Interviewer: The target is 5-formyltetrahydrofolate cyclo-ligase from Candidatus Epulonipiscium sp.

Target sequence: MTIISEQEKEKLRQSFLKKRNSMDTHEIKNYSRKICDRIIHSTLYQKSQKIFTFVSFGTEVDTTPLIIHALSNHKMVAVPKVFSKTRKMIFSRITDLNELGKGHFGILEPPSSLLREETSDEKTLFIVPGLIFDIEKYRIGYGGGYYDIYFKKNLSSAITIGVAYDFQVISKIPRESHDISLDWIVTEKRCI

Starting minibinder: MRARIELRRLPDGRELVVYDGRRERGSASFPDTSDADADDARAAALYEVLRANADREDEDEDRDAFTYFARRLGGTVTFRRR

Predicted starting complex, target first:
């Protein structure tokens, strides 16, 4: 196995973030609805009781339709709260999107006064963001290690679904022998 | 340690630079869009995140937080090698 350069990963991150930043609002809305619909109509989602999902910002796949559907169908929804000082991330239960406030940087997150930390189990579906994915379901994230650290301690038997626009899925990313793959990737075109 | 953060205007965008004393630790750049107010708000949001974390002494944790938030906000991140 060839040692994979961090420079290679960094070039990929910059390239794919640029591509995603060039998407217009209509593309984002249309593709995100298709992605959410594929998840909502899946057996995995229908059988799940807990949805652990990010709250989208900017050009990320818009998870809002999924969150609304999950809450309306009596599933427990939890969203991330990131503690930058400790590289800690938790998932905190919400009952309404209106509970979310702008955090320190305008990204929606639960306010500290309403934190209700939840843990995953076998009835949990994780909706996972990233910048690049490959057909073997490995992921390159934003480069802070928050999801990687969280999953090492907290994944248990939950199922993971990466959400991406189809252009974000390539044949192979650089990876280490101990990297953990996701269970599924869903794009506007396919489920992998 | 007290990190210093500079917001710079570039010919085609904005740049946030984080210093440890005189040493540049990293930067994030954001190209101009058609909405200058949104561009300013994005830069201001990242500045506030970095300022809130300026009292940390662990360079790796500061770098990870900077990278995560800058990229979530759509910025291109550069770090100097040591």
């Amino acid at each position: 196995m060839t040692i994979i350069s961090e420079q290679e990963k960094e070039k990929l991150r910059q390239s794919f973030l640029k591509k995603r930043n060039s998407m217009d609002t209509h593309e984002i809305k249309n593709y995100s609805r298709k992605i959410c619909d594929r998840i909502i109509h899946s057996t995995l989602y229908q059988k799940s009781q807990k949805i652990f999902t990010f709250v989208s910002f900017g050009t990320e796949v818009d998870t809002t339709p999924l969150i609304i559907h999950a809450l309306s169908n009596h599933k427990m929804v939890a969203v991330p709260k990131v503690f930058s000082k400790t590289r800690k991330m938790i998932f905190s239960r919400i009952t309404d999107l209106n509970e979310l406030g702008k955090g320190h940087f305008g990204i929606l997150e639960p306010p500290s006064s309403l934190l209700r930390e939840e843990t995953s189990d076998e009835k949990t579906l994780f909706i996972v963001p990233g910048l690049i994915f490959d057909i073997e379901k490995y992921r390159i994230g934003y480069g802070g290690g928050y999801y990687d650290i969280y999953f090492k301690k907290n994944l248990s038997s939950a199922i993971t679904i990466g959400v991406a626009y189809d252009f974000q899925v390539i044949s192979k990313i650089p990876r280490e022998s101990h990297d953990i793959s996701l269970d599924w990737i869903v794009t506007e075109k396919r489920c992998i | 340690m007290r990190a210093r953060i500079e917001l710079r205007r570039l010919p085609d965008g904005r740049e946030l630079v984080v210093y440890d004393g005189r040493r540049e630790r990293g930067s994030a750049s954001f190209p101009d869009t058609s909405d200058a107010d949104a561009d300013d708000a994005r830069a201001a949001a990242l500045y506030e995140v970095l300022r809130a974390n300026a009292d940390r002494e662990d360079e790796d944790e500061d770098r990870d937080a900077f990278t995560y938030f800058a990229r979530r906000l759509g910025g291109t991140v550069t770090f100097r090698r040591r």

Designer: Every structure and outcome here reflects a computed picture of the interface, not a laboratory measurement.

Interviewer: Are the binder mutations A45M, E61S and Y68F together expected to enhance or reduce affinity?

Designer: They are expected to reduce it. They sit in helix 1, a loop and helix 2, respectively. Neither the start nor this mutant docks convincingly, so contacts cannot tell us why.

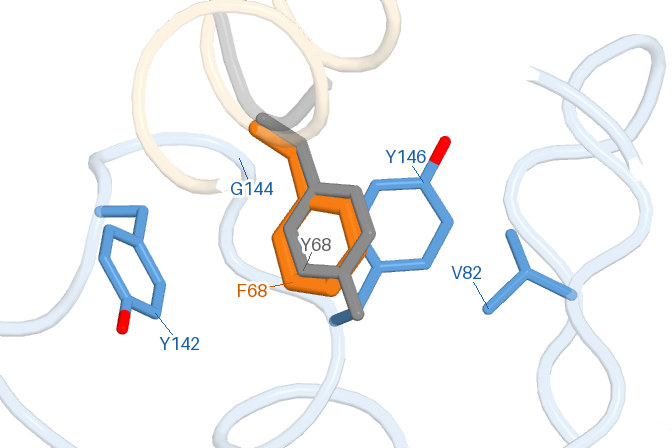
Y68F near target Val82, Tyr142 and Tyr146, with the old side chain gray, the new one orange and target residues blue. The close-ups each come from a single predicted structure, whose polar contacts are dashed; the text counts only contacts that most of the models share.

Interviewer: How does R71Y affect the thermodynamic favourability of binding?

Designer: It is predicted to stay about the same. An aromatic ring replaces a positive charge on helix 2, but the binder still has no reliable placement. The start remains the best design so far.

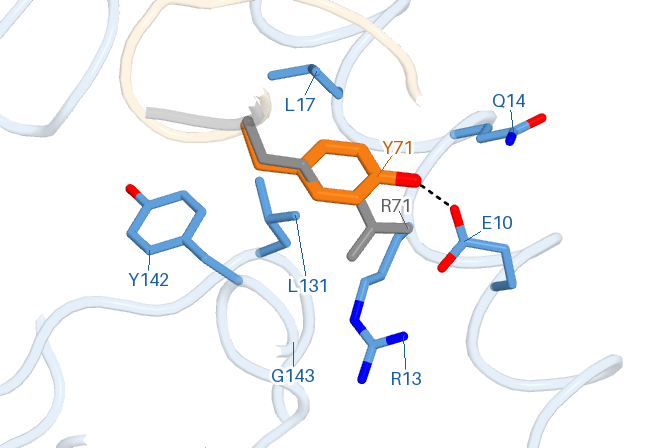
R71Y with target Glu10, Arg13, Leu17 and Tyr142.

Interviewer: D32R, R71Y and T76Y together: good idea or bad idea for binding?

Designer: Good idea; predicted affinity rises, and all three are kept. The binder now docks. Its Tyr71 hydrogen-bonds to target Glu10 and nestles among Arg13, Gln14, Leu17, Leu131 and Tyr142. Its Tyr76, on strand 4, lies against target Leu17 and Lys18 and hydrogen-bonds to Asn21, while its loop residue Arg32 makes no lasting contact. Tyrosine's ring and hydroxyl plausibly suit this partly greasy, partly polar surface, though R71Y alone is not enough.

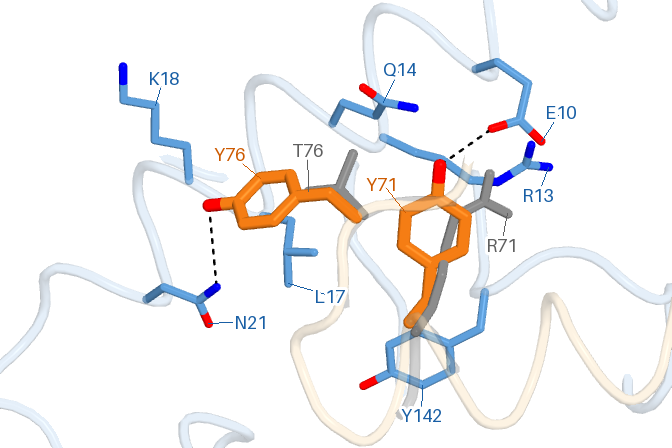
R71Y and T76Y with target Glu10, Leu17, Lys18 and Asn21.

Interviewer: Would A45L tighten or loosen the grip on the target?

Designer: Loosen it, by prediction. Binder Ala45, on helix 1, rests against target Phe105, and with leucine the docking becomes uncertain. There may be room for only a small side chain, and alanine stays.

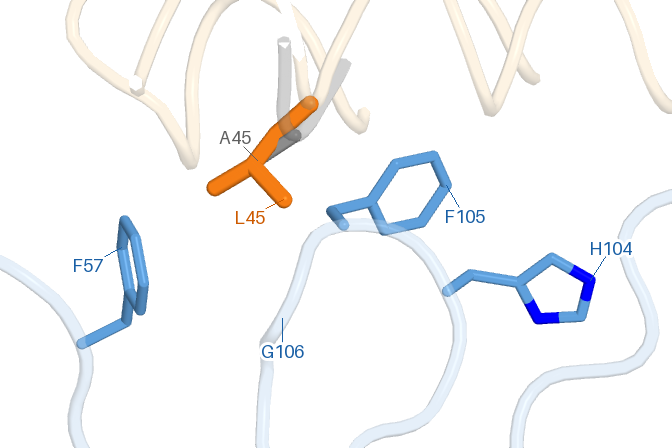
A45L with target Phe57, His104 and Phe105.

Interviewer: Is N53V expected to enhance or reduce affinity?

Designer: It is expected to do neither, and is not kept. Binder Asn53, on helix 1, hydrogen-bonds to target Ser84, which valine only grazes. Binder Glu61 also loses contact with target Thr86. Those interactions seem to count for little.

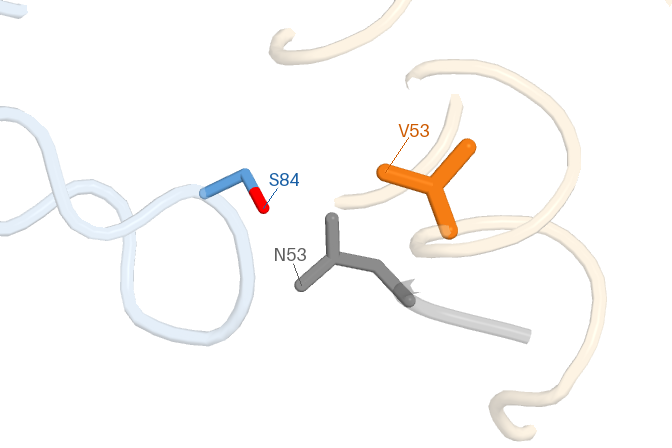
N53V beside target Ser84, with the old binder laid onto the new pose.

Interviewer: How is the favourability of binding affected by P31E?

Designer: It goes up in the prediction, so P31E carries forward. The proline on strand 3 has no stable contact, whereas glutamate brushes target Lys18. Their opposite charges may explain the gain, which comes even as binder Asn53 leaves target Ser84.

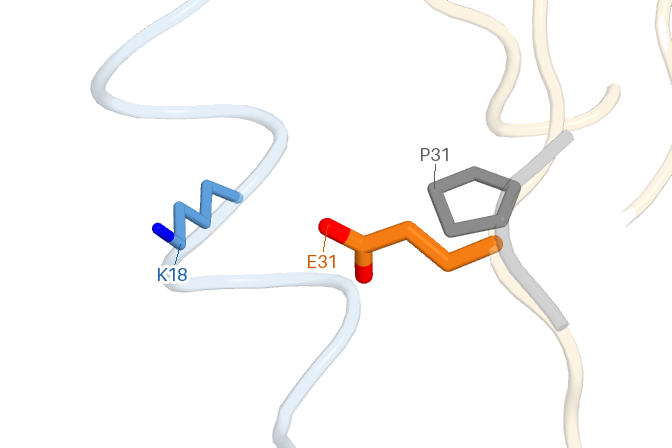
P31E beside target Lys18.

Interviewer: What about R22D, L46F and F69Y: good idea or bad?

Designer: Bad idea; predicted binding drops sharply, and the mutant has no dependable docking. Beforehand, binder Arg22, in a loop, and Leu46, on helix 1, do not engage the target, while Phe69, on helix 2, presses against target Val82, Phe105 and Ile107. A hydroxyl might be unwelcome in that greasy patch, but any of the three could be responsible.

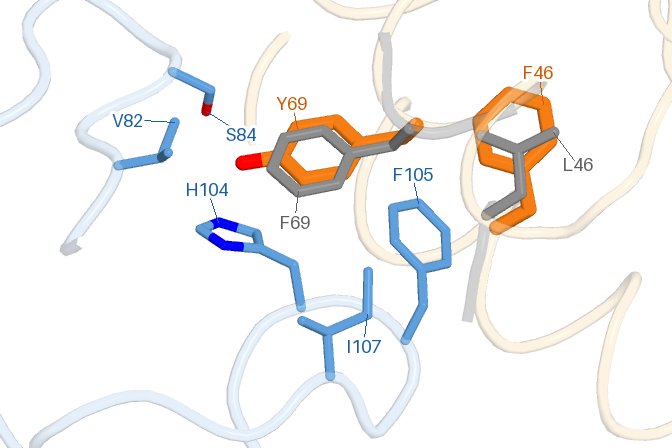
F69Y and L46F with target Val82, Phe105 and Ile107.

Interviewer: Would Y76M tighten or loosen the grip?

Designer: It is predicted to loosen it, so tyrosine stays. Methionine still reaches target Gln14 and Leu17, but gives up Lys18 and the hydrogen bond to Asn21. A new contact between binder Asp64 and target Arg87 apparently does not compensate.

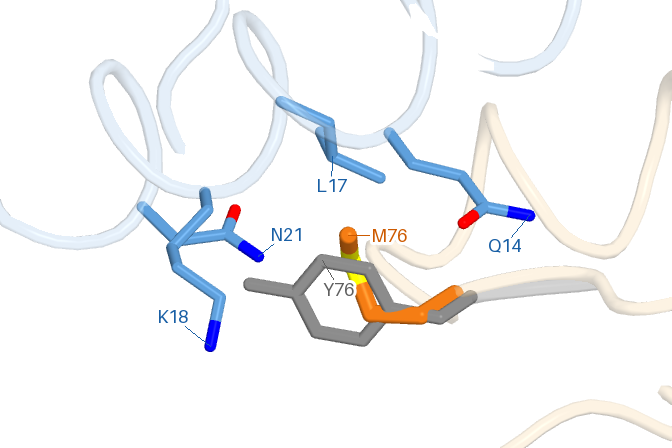
Y76M with target Gln14, Leu17, Lys18 and Asn21.

Interviewer: Is L50A expected to be affinity-enhancing or affinity-reducing?

Designer: Expected to be enhancing, and it joins the best design so far. Neither side chain at this helix 1 position holds on to the target, but binder Asp64 gains contact with target Arg87, and binder Phe69 with target Ser84. The smaller residue may let the helices settle differently.

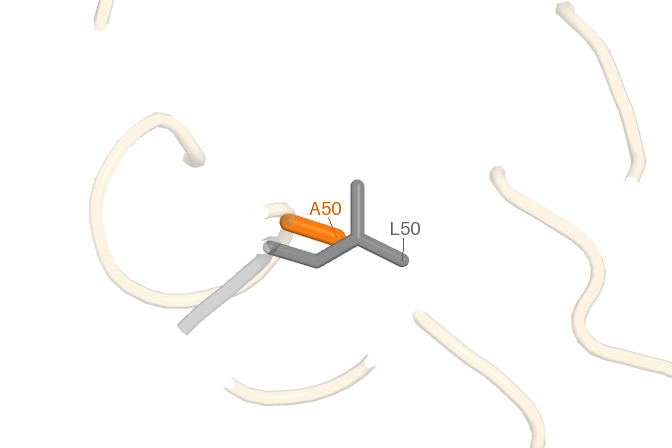
L50A, with no target residue close enough to draw.

Interviewer: How do E48D and V77K affect the favourability of binding?

Designer: It is computed to fall steeply. Binder position 48, on helix 1, still skims target Phe105, and position 77, on strand 4, keeps its backbone hydrogen bond to target Gln14. Binder Arg72 gains contact with target Glu60, but binder Glu31 loses the salt bridge it by now makes with target Lys18. That loss may contribute, though it does not single out either mutation.

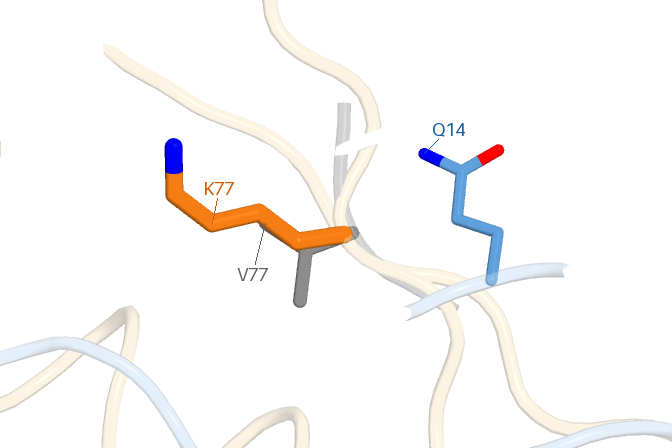
V77K beside target Gln14.

Interviewer: E31I with Y68D: good idea or bad idea?

Designer: Bad idea; modelled binding is far weaker, with no trustworthy placement. E31I removes the charge that pairs with target Lys18. Y68D swaps a helix 2 ring, lodged against target Val82, Tyr142 and Tyr146, for a short, charged side chain. Both look costly, but their shares are unknown.

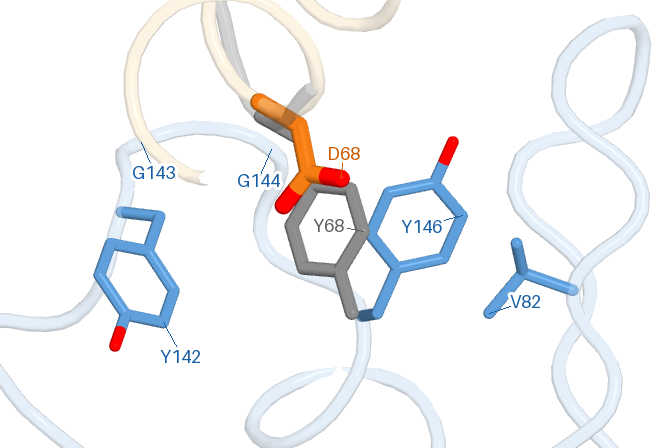
Y68D with target Val82, Tyr142 and Tyr146.

Interviewer: Would F66Y tighten or loosen the hold?

Designer: Loosen it greatly, the prediction says. Neither ring at this helix 2 position touches the target consistently, yet binder Arg42 loses target Phe57, and binder Asp64 loses target Gly144. The added hydroxyl may disturb how the helix sits.

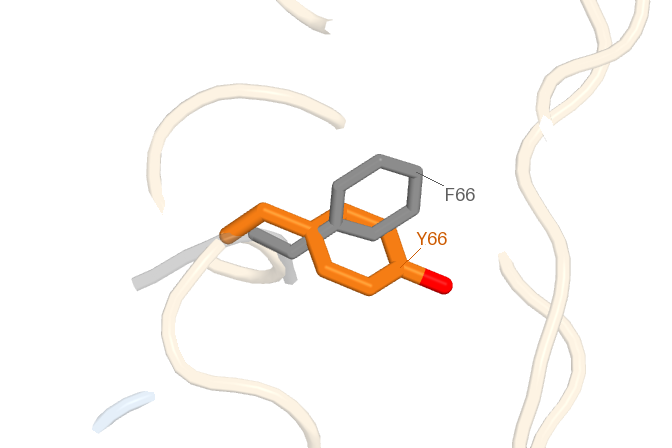
F66Y, with no target residue near enough to show.

Interviewer: Are E61P and F69I expected to enhance or reduce affinity?

Designer: Expected to reduce it. Proline gives up the loop glutamate's faint contacts with target Lys85 and Arg87. Isoleucine keeps target Phe105 but loses Val82 and Ser84, suggesting it cannot span the patch as a ring does. The binder's Glu31 salt bridge and its Arg42 contact with target Phe57 also go. Either mutation could be to blame.

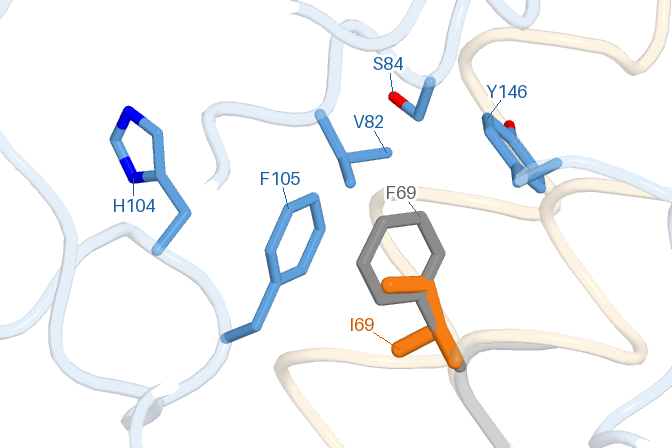
F69I with target Val82, Ser84 and Phe105.

Interviewer: What happens to the favourability of binding with D64T, R72M and Y76T?

Designer: It is predicted to plunge, and no clear docking remains. In the best design so far, binder Asp64 and Arg72, on helix 2, form salt bridges with target Arg87 and Glu60, respectively. Arg72 also hydrogen-bonds to the target's Val55 backbone and lies along Ile107 and Tyr142. Neutral replacements cannot make those bridges, and Y76T removes the ring whose hydroxyl can reach target Asn21. The effects cannot be separated.

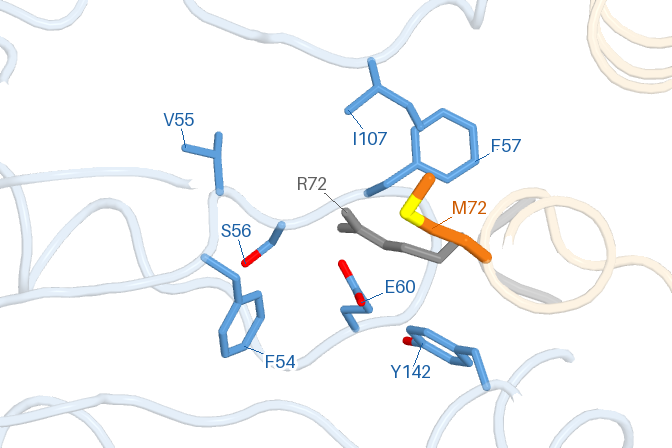
R72M with target Val55, Glu60, Ile107 and Tyr142.

Interviewer: And A28I: good idea or bad for binding?

Designer: Good idea; computed affinity rises, and it is kept. This strand 3 position has no lasting target contact before or after, so the effect is probably indirect. Binder Glu31 now packs against target Lys18, and binder Thr33 and Arg42 against target Asn21. Meanwhile, binder Arg42, Ala45 and Arg56 release target Phe57, Phe105 and the Lys85 backbone, respectively.

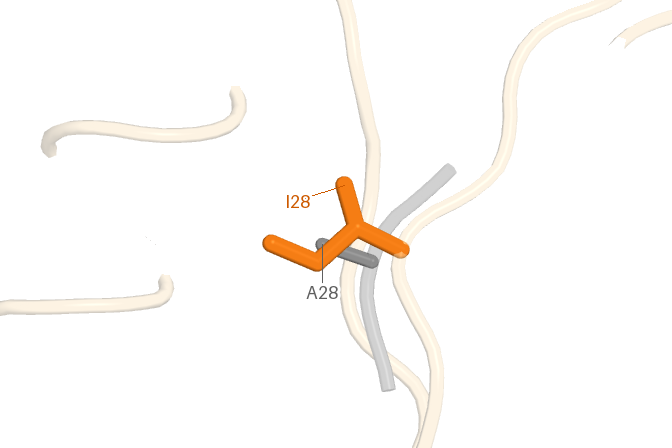
A28I, with no target residue within drawing range.

Interviewer: Would E61S alone tighten or loosen the grip?

Designer: It is expected to loosen it a great deal, and the docking becomes unreliable. Binder Glu61 only grazes target Ser84, Lys85 and Arg87, which hardly explains so large a drop. Its negative charge may matter near those positive residues.

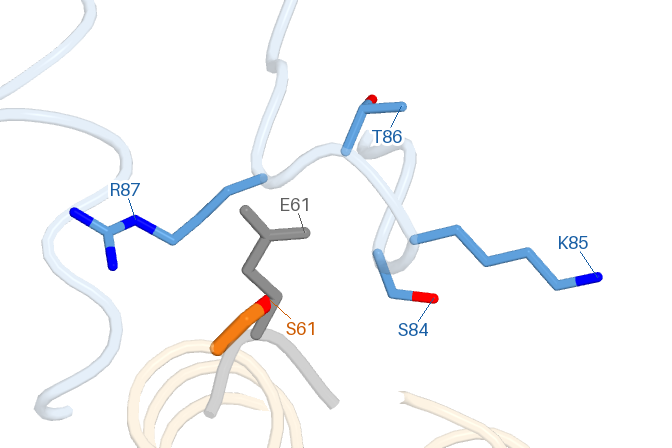
E61S with target Ser84, Lys85 and Arg87.

Interviewer: Are N53Y and E61D expected to enhance or reduce affinity?

Designer: Expected to enhance it, and both carry forward. Binder position 53 has no firm contact before or after, and aspartate loses the glutamate's light ones, so contacts do not explain the gain. Aspartate does keep the charge that serine and proline lack, but neither mutation can be credited alone.

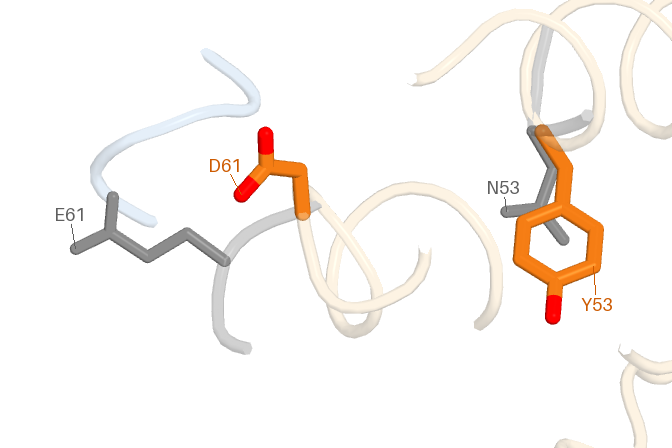
E61D and N53Y, with the old binder laid onto the new pose and no target residue close enough to draw.

Interviewer: How does Y76A affect the favourability of binding?

Designer: It goes down in the prediction, so tyrosine stays. By now binder Tyr76 contacts only target Gln14, as does alanine, leaving the loss unexplained by contacts.

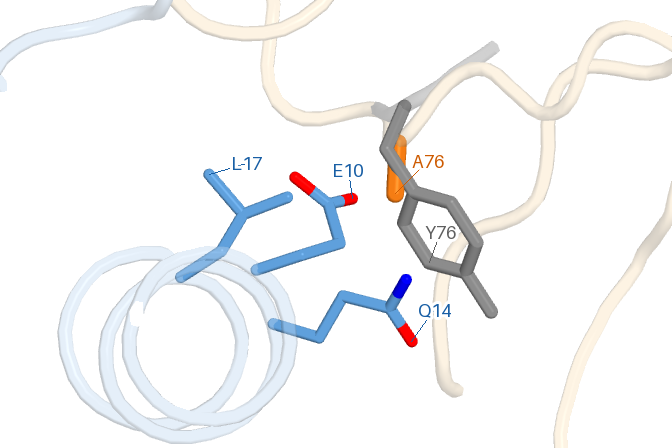
Y76A with target Glu10, Gln14 and Leu17.

Interviewer: Which design is best overall?

Designer: The one carrying A28I, P31E, D32R, L50A, N53Y, E61D, R71Y and T76Y. It is predicted to bind far better than the start, with a confidently modelled interface.

Its sequence: MRARIELRRLPDGRELVVYDGRRERGSISFERTSDADADDARAAALYEVARAYADREDEDDDRDAFTYFAYRLGGYVTFRRR

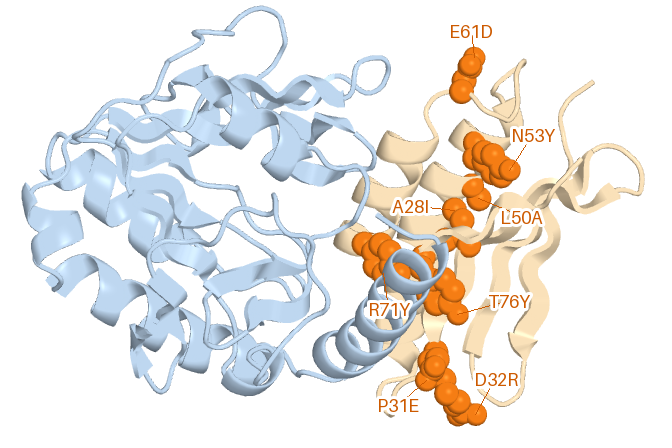
The final complex, with the target pale blue, the binder pale orange and side chains that differ from the start as orange spheres.

Interviewer: What does this target want from a binder?

Designer: The predictions favor an interface built on helix 2, with rings on the target's hydrophobic patches. Binder Tyr68 meets target Val82, Tyr142 and Tyr146. Binder Phe66, Phe69 and Leu73, with Val49 and Ala52 from helix 1, gather around target Phe105. Binder Tyr71 combines packing near target Leu17 with a hydrogen bond to Glu10.

They also favor complementary charges: binder Glu31, Asp64 and Arg72 pair with target Lys18, Arg87 and Glu60, respectively. Binder Arg42 and the Gly74 backbone hydrogen-bond to target Asn21. Tyrosine is preferred at binder position 76, and apparently an acidic residue at 61.

On the binder, they disfavor leucine at 45, serine at 61, tyrosine at 66, and methionine or alanine at 76. Replacing Tyr68, Phe69 or the salt-bridging residues also looks risky, though that evidence comes only from combined mutations.